# Changing a minibinder against a bacterial metal-binding protein

The target is a metal-binding protein from bacteria.

Target sequence: MNRELLREEALRYGATAAVFIKAPSISVEDELVEMCRAPGCTGYGKSANCPPHVMGPREAKSFIAGFEEALFFKLDVEPVLLFSDERFRIFELIFRIAAGLEIKARSSGFKKARALAAGSCKPVFCNDEPCDVLSGSGECRHPSLARPSMEALGINVFKLAHGVGWPIHRMTKVSNPGEISSAMVAGILLFSI

Starting binder sequence: HVDIEELHEAMKKLFSAEFKDQKKIFKKILKKFNKKKVNKVVAYMMAMGHMPTPEQIKEILGQ

Predicted structure:
């Protein structure tokens, strides 16, 4: 089974870069989930995929341990766009890449394929509506797209990015050398061969 | 070197502001502070999903 087709799929969907890592190398830190209670974490309590409703850090560690491989992928974005209406399209894209990779992995014969995104699914897919999983029907309106973010599970994305040589605070020569560093919106596909 | 406490307070104000106002506030921050250093803090915030403490900002900026 050729995992390179997964990386090609991520890039075709619009990821700036994608890199394979071993799933056991992914660090989960309990404190990161607690920090979502702090001011500025707008997703707390708003959907089934956010703290406190999403799996806790202990469960996240066990969940990740069920996988052998991961494809870590990112969107490099100008930081000002993340403080504008453009941010919803950026976050929607990372969710769609994640969903597409799950589908591609399963159709290509990989087992145990699960992907995580960035940010909350609530403002992207259910902006003016309560989360149905939490409120009434118990069923998600967008079951193939909505998913937890890496940070909601306590994954230290900054450390992960550093470990693969992605300087969150630097721009590549291709992007805009000599300009300010870009921001990164990232996702991950967990899978087994 | 930037004033870590002043930058931290400015970023807190940005992050707590109404979304519709954040773009203007961010542009003012970029004019007031070193743009490269501001964007390093933003990159951390986006990766980690939370506002860094003054100590974390100091580490991020190497100050």
């Amino acid at each position: 089974m050729n995992r390179e087709l997964l990386r090609e799929e991520a890039l075709r969907y619009g990821a700036t870069a994608a890199v394979f890592i071993k799933a056991p190398s992914i660090s989960v830190e309990d404190e990161l989930v607690e920090m979502c209670r702090a001011p500025g974490c707008t997703g707390y309590g708003k959907s089934a995929n956010c703290p406190p409703h999403v799996m806790g850090p202990r469960e996240a560690k066990s969940f990740i341990a069920g996988f052998e491989e991961a494809l870590f992928f990112k969107l490099d974005v100008e930081p000002v766009l993340l403080f504008s209406d453009e941010r919803f399209r950026i976050f929607e894209l990372i969710f769609r890449i994640a969903a597409g990779l799950e589908i591609k992995a399963r159709s290509s014969g990989f087992k145990k394929a699960r992907a995580l995104a960035a940010g909350s699914c609530k403002p992207v897919f259910c902006n003016d509506e309560p989360c149905d999983v939490l409120s009434g029907s118990g069923e998600c309106r967008h079951p193939s797209l909505a998913r937890p973010s890496m940070e909601a599970l306590g994954i230290n994305v900054f450390k992960l990015a550093h470990g693969v040589g992605w300087p969150i605070h630097r721009m590549t020569k291709v992007s805009n050398p000599g300009e300010i560093s870009s921001a990164m919106v990232a996702g991950i596909l967990l899978f087994s061969i | 070197h930037v004033d870590i406490e002043e930058l931290h307070e400015a970023m807190k104000k940005l992050f707590s502001a109404e979304f519709k106002d954040q773009k203007k506030i961010f542009k003012k921050i970029l004019k007031k502070f070193n743009k490269k250093k501001v964007n390093k803090v933003v990159a951390y915030m986006m990766a980690m999903g939370h506002m860094p403490t003054p100590e974390q900002i100091k580490e991020i900026l190497g100050q």

All structures and binding outcomes here are computed predictions, and none has been measured.

## Step 1

In the model, do the binder changes K36M and N39S tighten or loosen the complex?

Neither: predicted binding is about the same, so the starting design stays. On the binder's third helix, M36 rests against target M171, while S39 trades target P79 for contact with H169 and a hydrogen bond to S181. Binder A43 gains contacts, but A47 leaves target V157 and F158 for I168, so gains and losses may cancel.

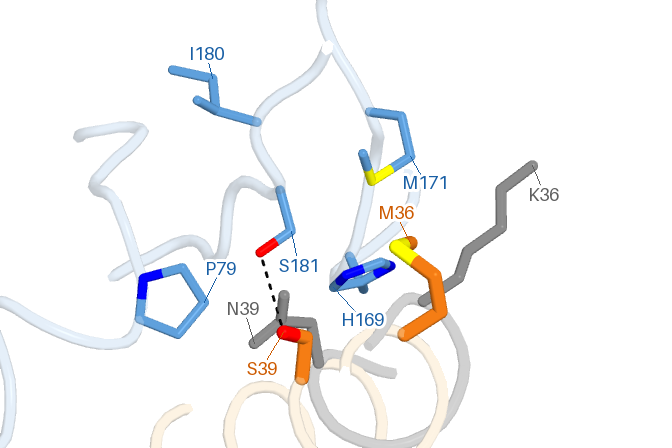
Binder changes N39S and K36M, with old side chains in gray, new ones in orange, and target P79, H169, M171, I180 and S181 in blue. Each close-up shows one of several predicted models, with close polar atoms joined by dashes; the description keeps to bonds found in a majority of the models.

## Step 2

Should a variant with F19D, K40I and Y44V bind worse than the best design so far?

Yes, it is predicted to bind worse and is dropped. The model cannot place it reliably, leaving only the old contacts as clues. Binder F19, on the second helix, lies against target S84, R87 and F88, and binder Y44 against target F158. Replacing these rings with a charged aspartate and a small valine may weaken both patches.

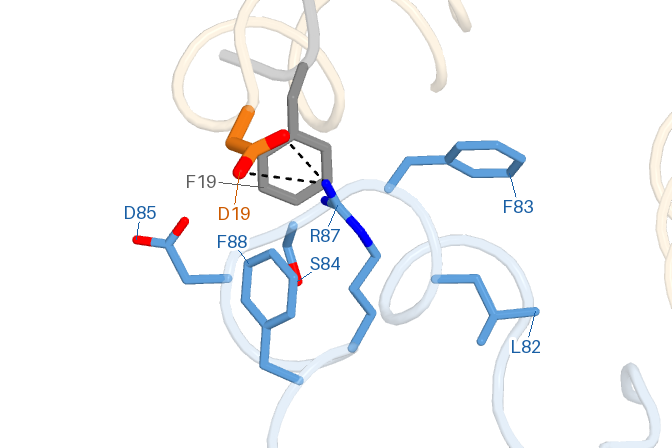
Binder change F19D beside target F83, S84, D85, R87 and F88.

## Step 3

Do A43N and A47T leave the target bound more firmly?

Yes, more firmly in the prediction, and both are carried forward. On the third helix, A43 only grazes the target, whereas the longer N43 hydrogen-bonds to the backbone of target I168, S182 and M184. An amide can both donate and accept hydrogen bonds, which suits exposed backbone. Binder T47 keeps contact with target V157 and exchanges F158 for M184. Either change could contribute.

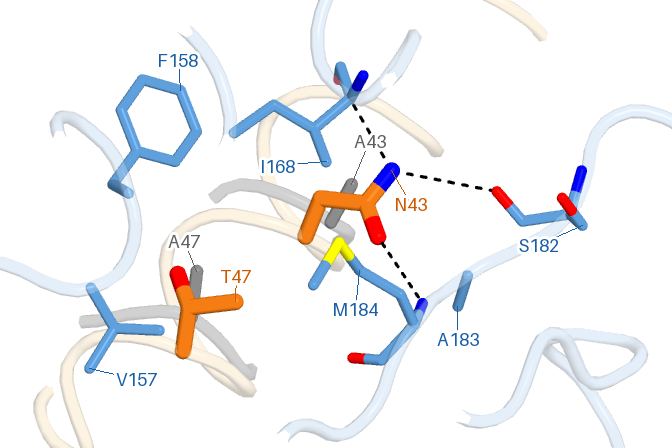
Binder changes A43N and A47T with target V157, F158, I168, S182, A183 and M184.

## Step 4

What happens to predicted affinity with K40I and Y44V?

It falls sharply, and neither change is kept. In the best design so far, the third helix sets K40 against target H169 and M171, and Y44 against target F158. The variant has no dependable bound structure, but its shorter, branched side chains may fail to reach those partners. Valine is also a poor helix former.

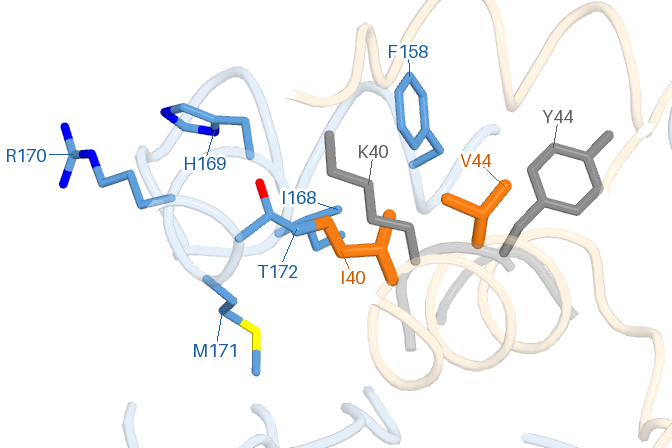
Binder changes K40I and Y44V near target F158, H169 and M171.

## Step 5

Is a variant with F19E, Q22T and M48K predicted to bind more strongly?

No, it appears to bind far more weakly and is discarded, with its placement uncertain. Beforehand, binder F19 touches target R87 and F88, binder Q22 hydrogen-bonds to R87, and binder M48 nestles among target L32, N156 and F158. Putting charges into two largely nonpolar contacts while shortening a hydrogen-bonding side chain could explain the loss.

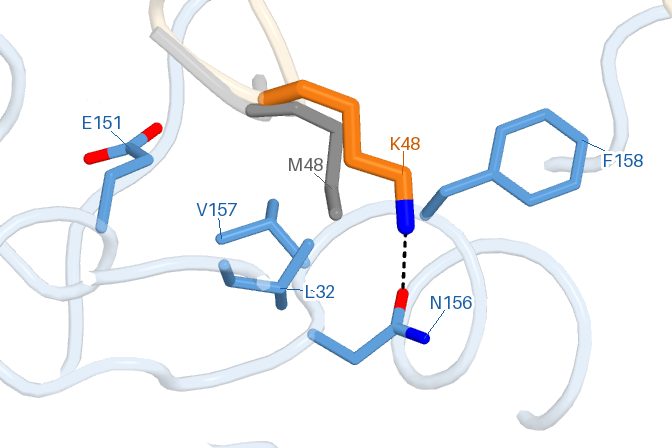
Binder change M48K with target L32, E151, N156, V157 and F158.

## Step 6

What is the verdict on F19L with K36E: tighter, looser or the same?

Much tighter, the model predicts, and this becomes the best design so far. Binder L19 stays against target F88 and touches S84 in place of R87. Leucine may fit this spot better than a rigid ring while remaining nonpolar. Binder position 36 only skims the target before and after, making F19L the likelier cause, although the two are not tested separately.

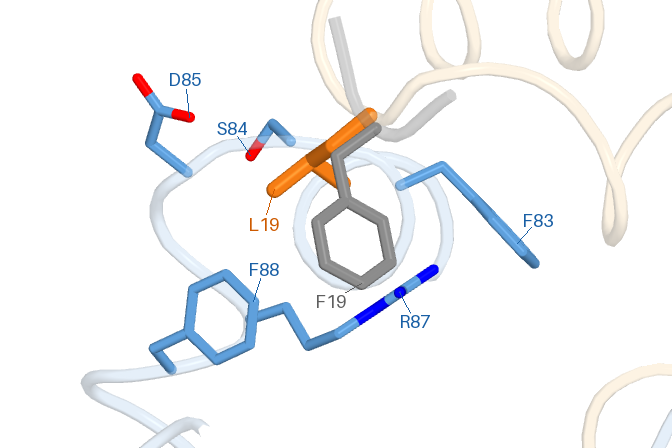
Binder change F19L beside target S84, R87 and F88.

## Step 7

Do K27R and H50G tighten or loosen the modelled complex?

They loosen it, and the pair is set aside. Binder position 27 brushes target V80 with either side chain. Binder H50, in the loop after the third helix, leans on target M35, and glycine gives up most of that contact. Binder M46 and M48 also lose target F83 and V157, respectively, perhaps because a more flexible loop unsettles the helix end.

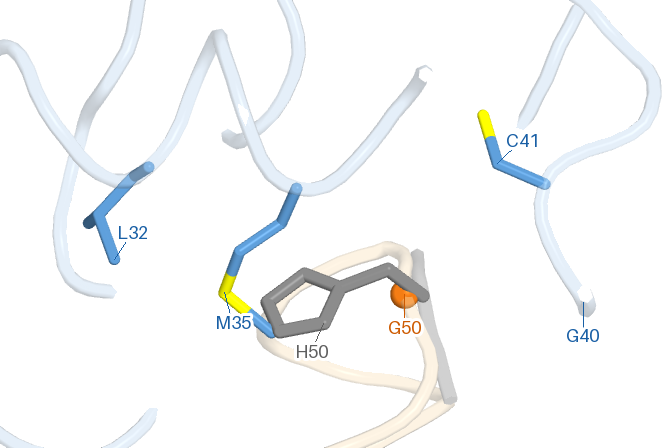
Binder change H50G near target L32, M35, G40 and C41.

## Step 8

Should we expect F15M, K27R and M46F to bind worse than the best design so far?

No, this variant is predicted to bind better, and all three changes are kept. On the first helix, position 15 moves from target G40 to F83, while binder R27 settles against target V80. Binder F46 retains methionine's contacts with target L82, F83 and F91 and adds R87. Its ring plausibly fills this aromatic patch more fully, though the credit cannot be divided.

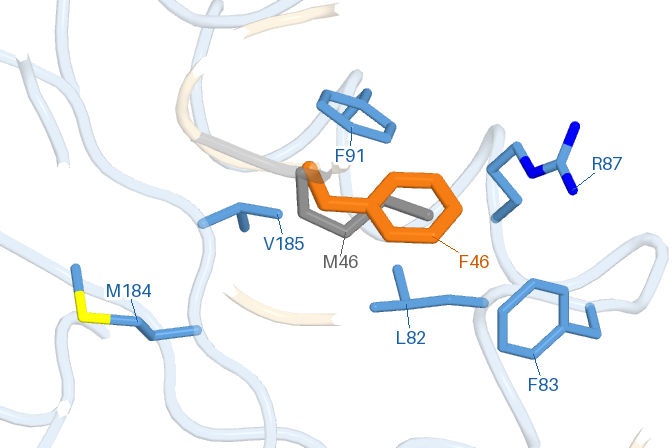
Binder change M46F among target L82, F83, R87 and F91.

## Step 9

Is the target held more firmly after L19A and N39R?

No, far less firmly according to the model, so both are rejected. Binder A19 loses leucine's contacts with target S84 and F88, probably because a methyl group cannot span the gap. Binder R39 still touches target S181 and S182 but lacks asparagine's hydrogen bond to the S182 backbone. Binder F46 also parts from target R87.

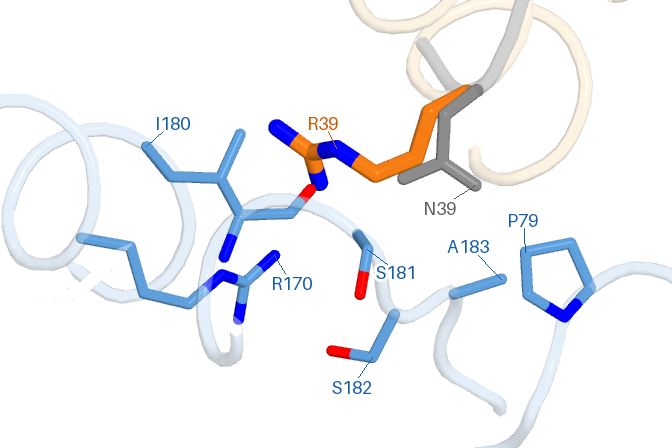
Binder change N39R near target P79, S181 and S182.

## Step 10

How does predicted affinity respond to L19H and Q22E?

It drops steeply, and the best design so far stands. Binder H19 forms a hydrogen bond to target R87, and binder E22 makes a salt bridge where glutamine has a hydrogen bond to that same arginine. However, leucine's packing against target S84 and F88 disappears. Polar groups must shed water to pair up, so the new bonds may not repay the lost packing.

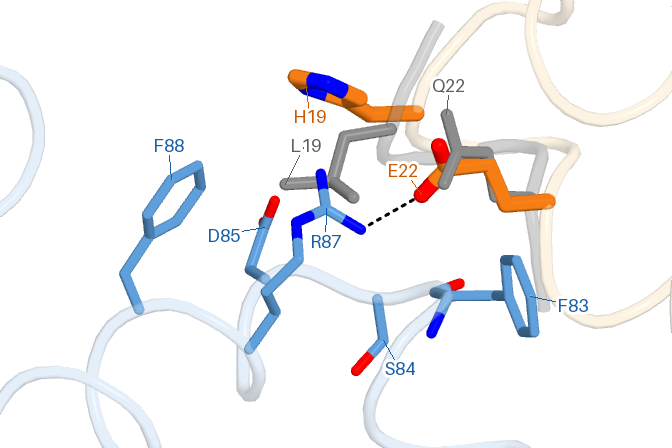
Binder changes L19H and Q22E with target F83, S84, R87 and F88.

## Step 11

Does the model predict stronger binding with L14F and K35N?

No, it predicts much weaker binding, and neither change survives. No trustworthy arrangement of the complex emerges. Binder L14, on the first helix, is among the side chains surrounding target F83, whereas binder K35 scarcely reaches target S181. A bulkier ring at position 14 may crowd that cluster, although asparagine could also destabilize the third helix.

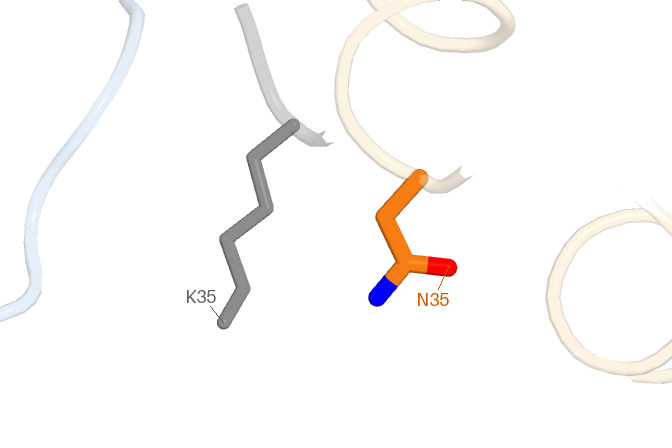
Binder change K35N, with no target residue close enough to be drawn.

## Step 12

Tighter, looser or the same: where do N43F, F46L and H50W leave binding?

Far looser in the prediction, so the variant is dropped. Binder F43 spreads over target residues including F158, H162 and P167, and binder W50 adds target L32 and C41. Yet F43 cannot make the hydrogen bond to the target's M184 backbone, and binder L46 loses target F83, R87 and F91. Extra contact elsewhere seems a poor substitute for those interactions.

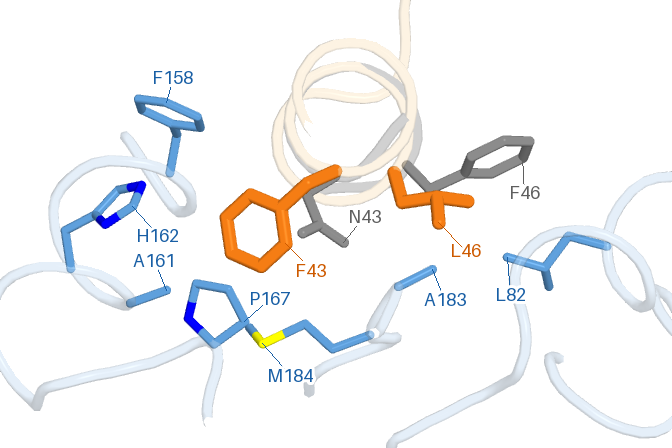
Binder changes N43F and F46L with target L82, F158, H162, P167, A183 and M184.

## Step 13

In the model, does restoring two lysines through R27K and E36K tighten or loosen the complex?

Neither: it is about as tight, and R27 and E36 stay. Binder K27 touches target V80 as arginine does, and position 36 has no lasting contact with either charge. This suggests that the other changes in steps 6 and 8 supply most of those gains. Binder N39 trades its hydrogen bond to target S182 for contact with P79 without evident cost.

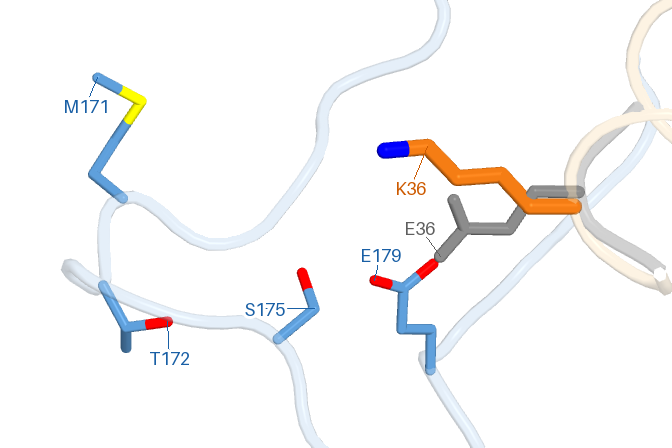
Binder change E36K with target M171, T172, S175 and E179.

## Step 14

Should a binder carrying Q22A, K23Y and F26Y fare worse than the best design so far?

Yes, its predicted binding is far worse, and it is not kept. All three second-helix positions still touch the target, but A22 loses the hydrogen bond to target R87, and Y23 loses the backbone-to-backbone bond with target F83. Binder Y26 brings a hydroxyl to the nonpolar patch of target P79, V80 and F83. Binder M15 also leaves F83, suggesting that the helices sit differently.

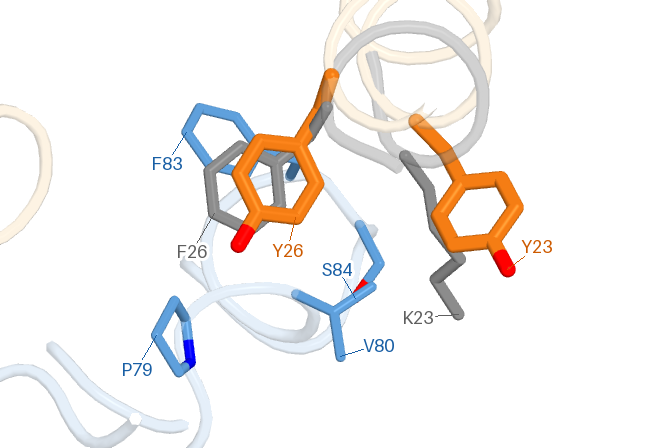
Binder changes F26Y and K23Y beside target P79, V80, F83 and S84.

## Step 15

Might R27H, E36Q and M48F give a firmer hold on the target?

No, the computed hold is much weaker, and the changes are discarded. Binder H27 still meets target V80, and position 36 remains without a steady partner. Binder F48 keeps target L32 and F158 but loses N156 and V157, while neighboring T47 shifts from target M184 to F158. Flexible methionine may follow this surface in a way that a flat ring cannot.

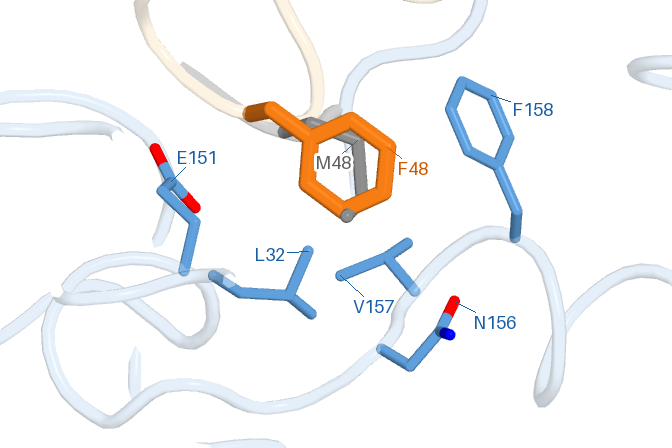
Binder change M48F among target L32, N156, V157 and F158.

## Step 16

Which way does predicted affinity move with L19F, L30Q and N43S?

It falls a long way, so none is adopted. The local contacts do not explain this: binder F19 touches more target residues than leucine, and binder S43 hydrogen-bonds to the backbone of target I168 and M184. Elsewhere, binder K23 and N39 lose their bonds to the target backbone. Binder position 30 has no persistent target contact, so glutamine there might instead disturb the binder's own fold.

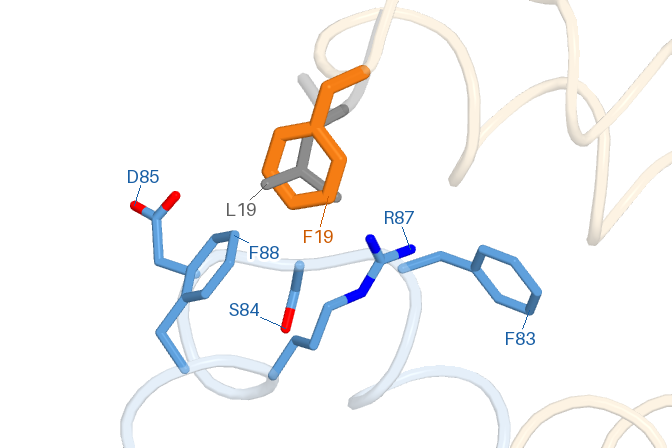
Binder change L19F beside target F83, S84, R87 and F88.

## Step 17

Is the variant with K23E, K40Q and T47A predicted to bind more strongly?

No, it appears comparable, and the best design so far is retained. Binder E23 preserves the backbone bond with target F83, which therefore does not require lysine. Binder Q40 gains a hydrogen bond to the backbone of target R170, while binder A47 loses target M184. These effects may offset each other, or each may be small.

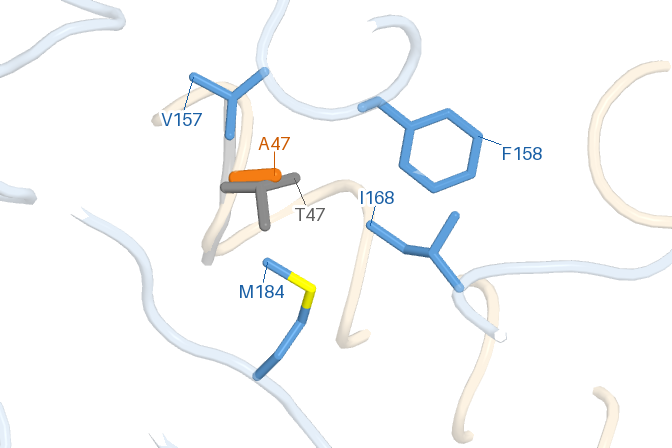
Binder change T47A near target V157, F158, I168 and M184.

## What this target wants from a binder

The best design overall comes from step 8. It carries F15M, F19L, K27R, K36E, A43N, M46F and A47T, has a confidently modelled interface, and is predicted to bind far better than the starting design.

Final binder sequence: HVDIEELHEAMKKLMSAELKDQKKIFRKILKKFNKEKVNKVVNYMFTMGHMPTPEQIKEILGQ

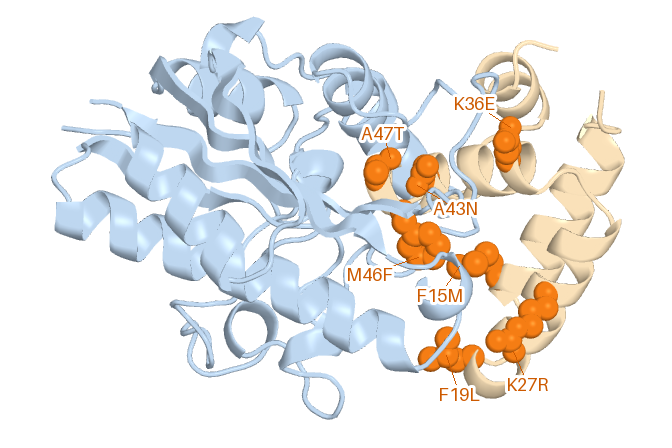
The whole final complex, with the target in pale blue, the binder in pale orange and the side chains that differ from the start as orange spheres.

Because every step combines changes, the preferences of single positions are inferences. The predictions favor a mostly nonpolar enclosure for target F83, built from binder L14, M15, Q22, F26, V42 and F46. Next to it, target F88 appears best served by leucine at binder position 19, since variants with alanine, histidine, phenylalanine or an acid there all fare worse. Around target V157 and F158, the favored combination is an aromatic Y44 and a flexible, uncharged M48, with binder H50 covering target M35 nearby.

The favored polar contacts join binder N43 to the backbone of target M184, binder Q22 to target R87, and the backbone of binder position 23 to that of target F83. The bond from binder N39 to target S182 seems dispensable, and binder positions 23, 27, 36, 40 and 47 tolerate at least some substitutions.

The predictions disfavor designs that put charge into the nonpolar patches, trim binder positions 19, 44, 46 or 50 to side chains too small for their contacts, or place rings at 14, 43 or 48. They reward a close nonpolar fit with the main hydrogen bonds intact more than added bulk or new contacts alone.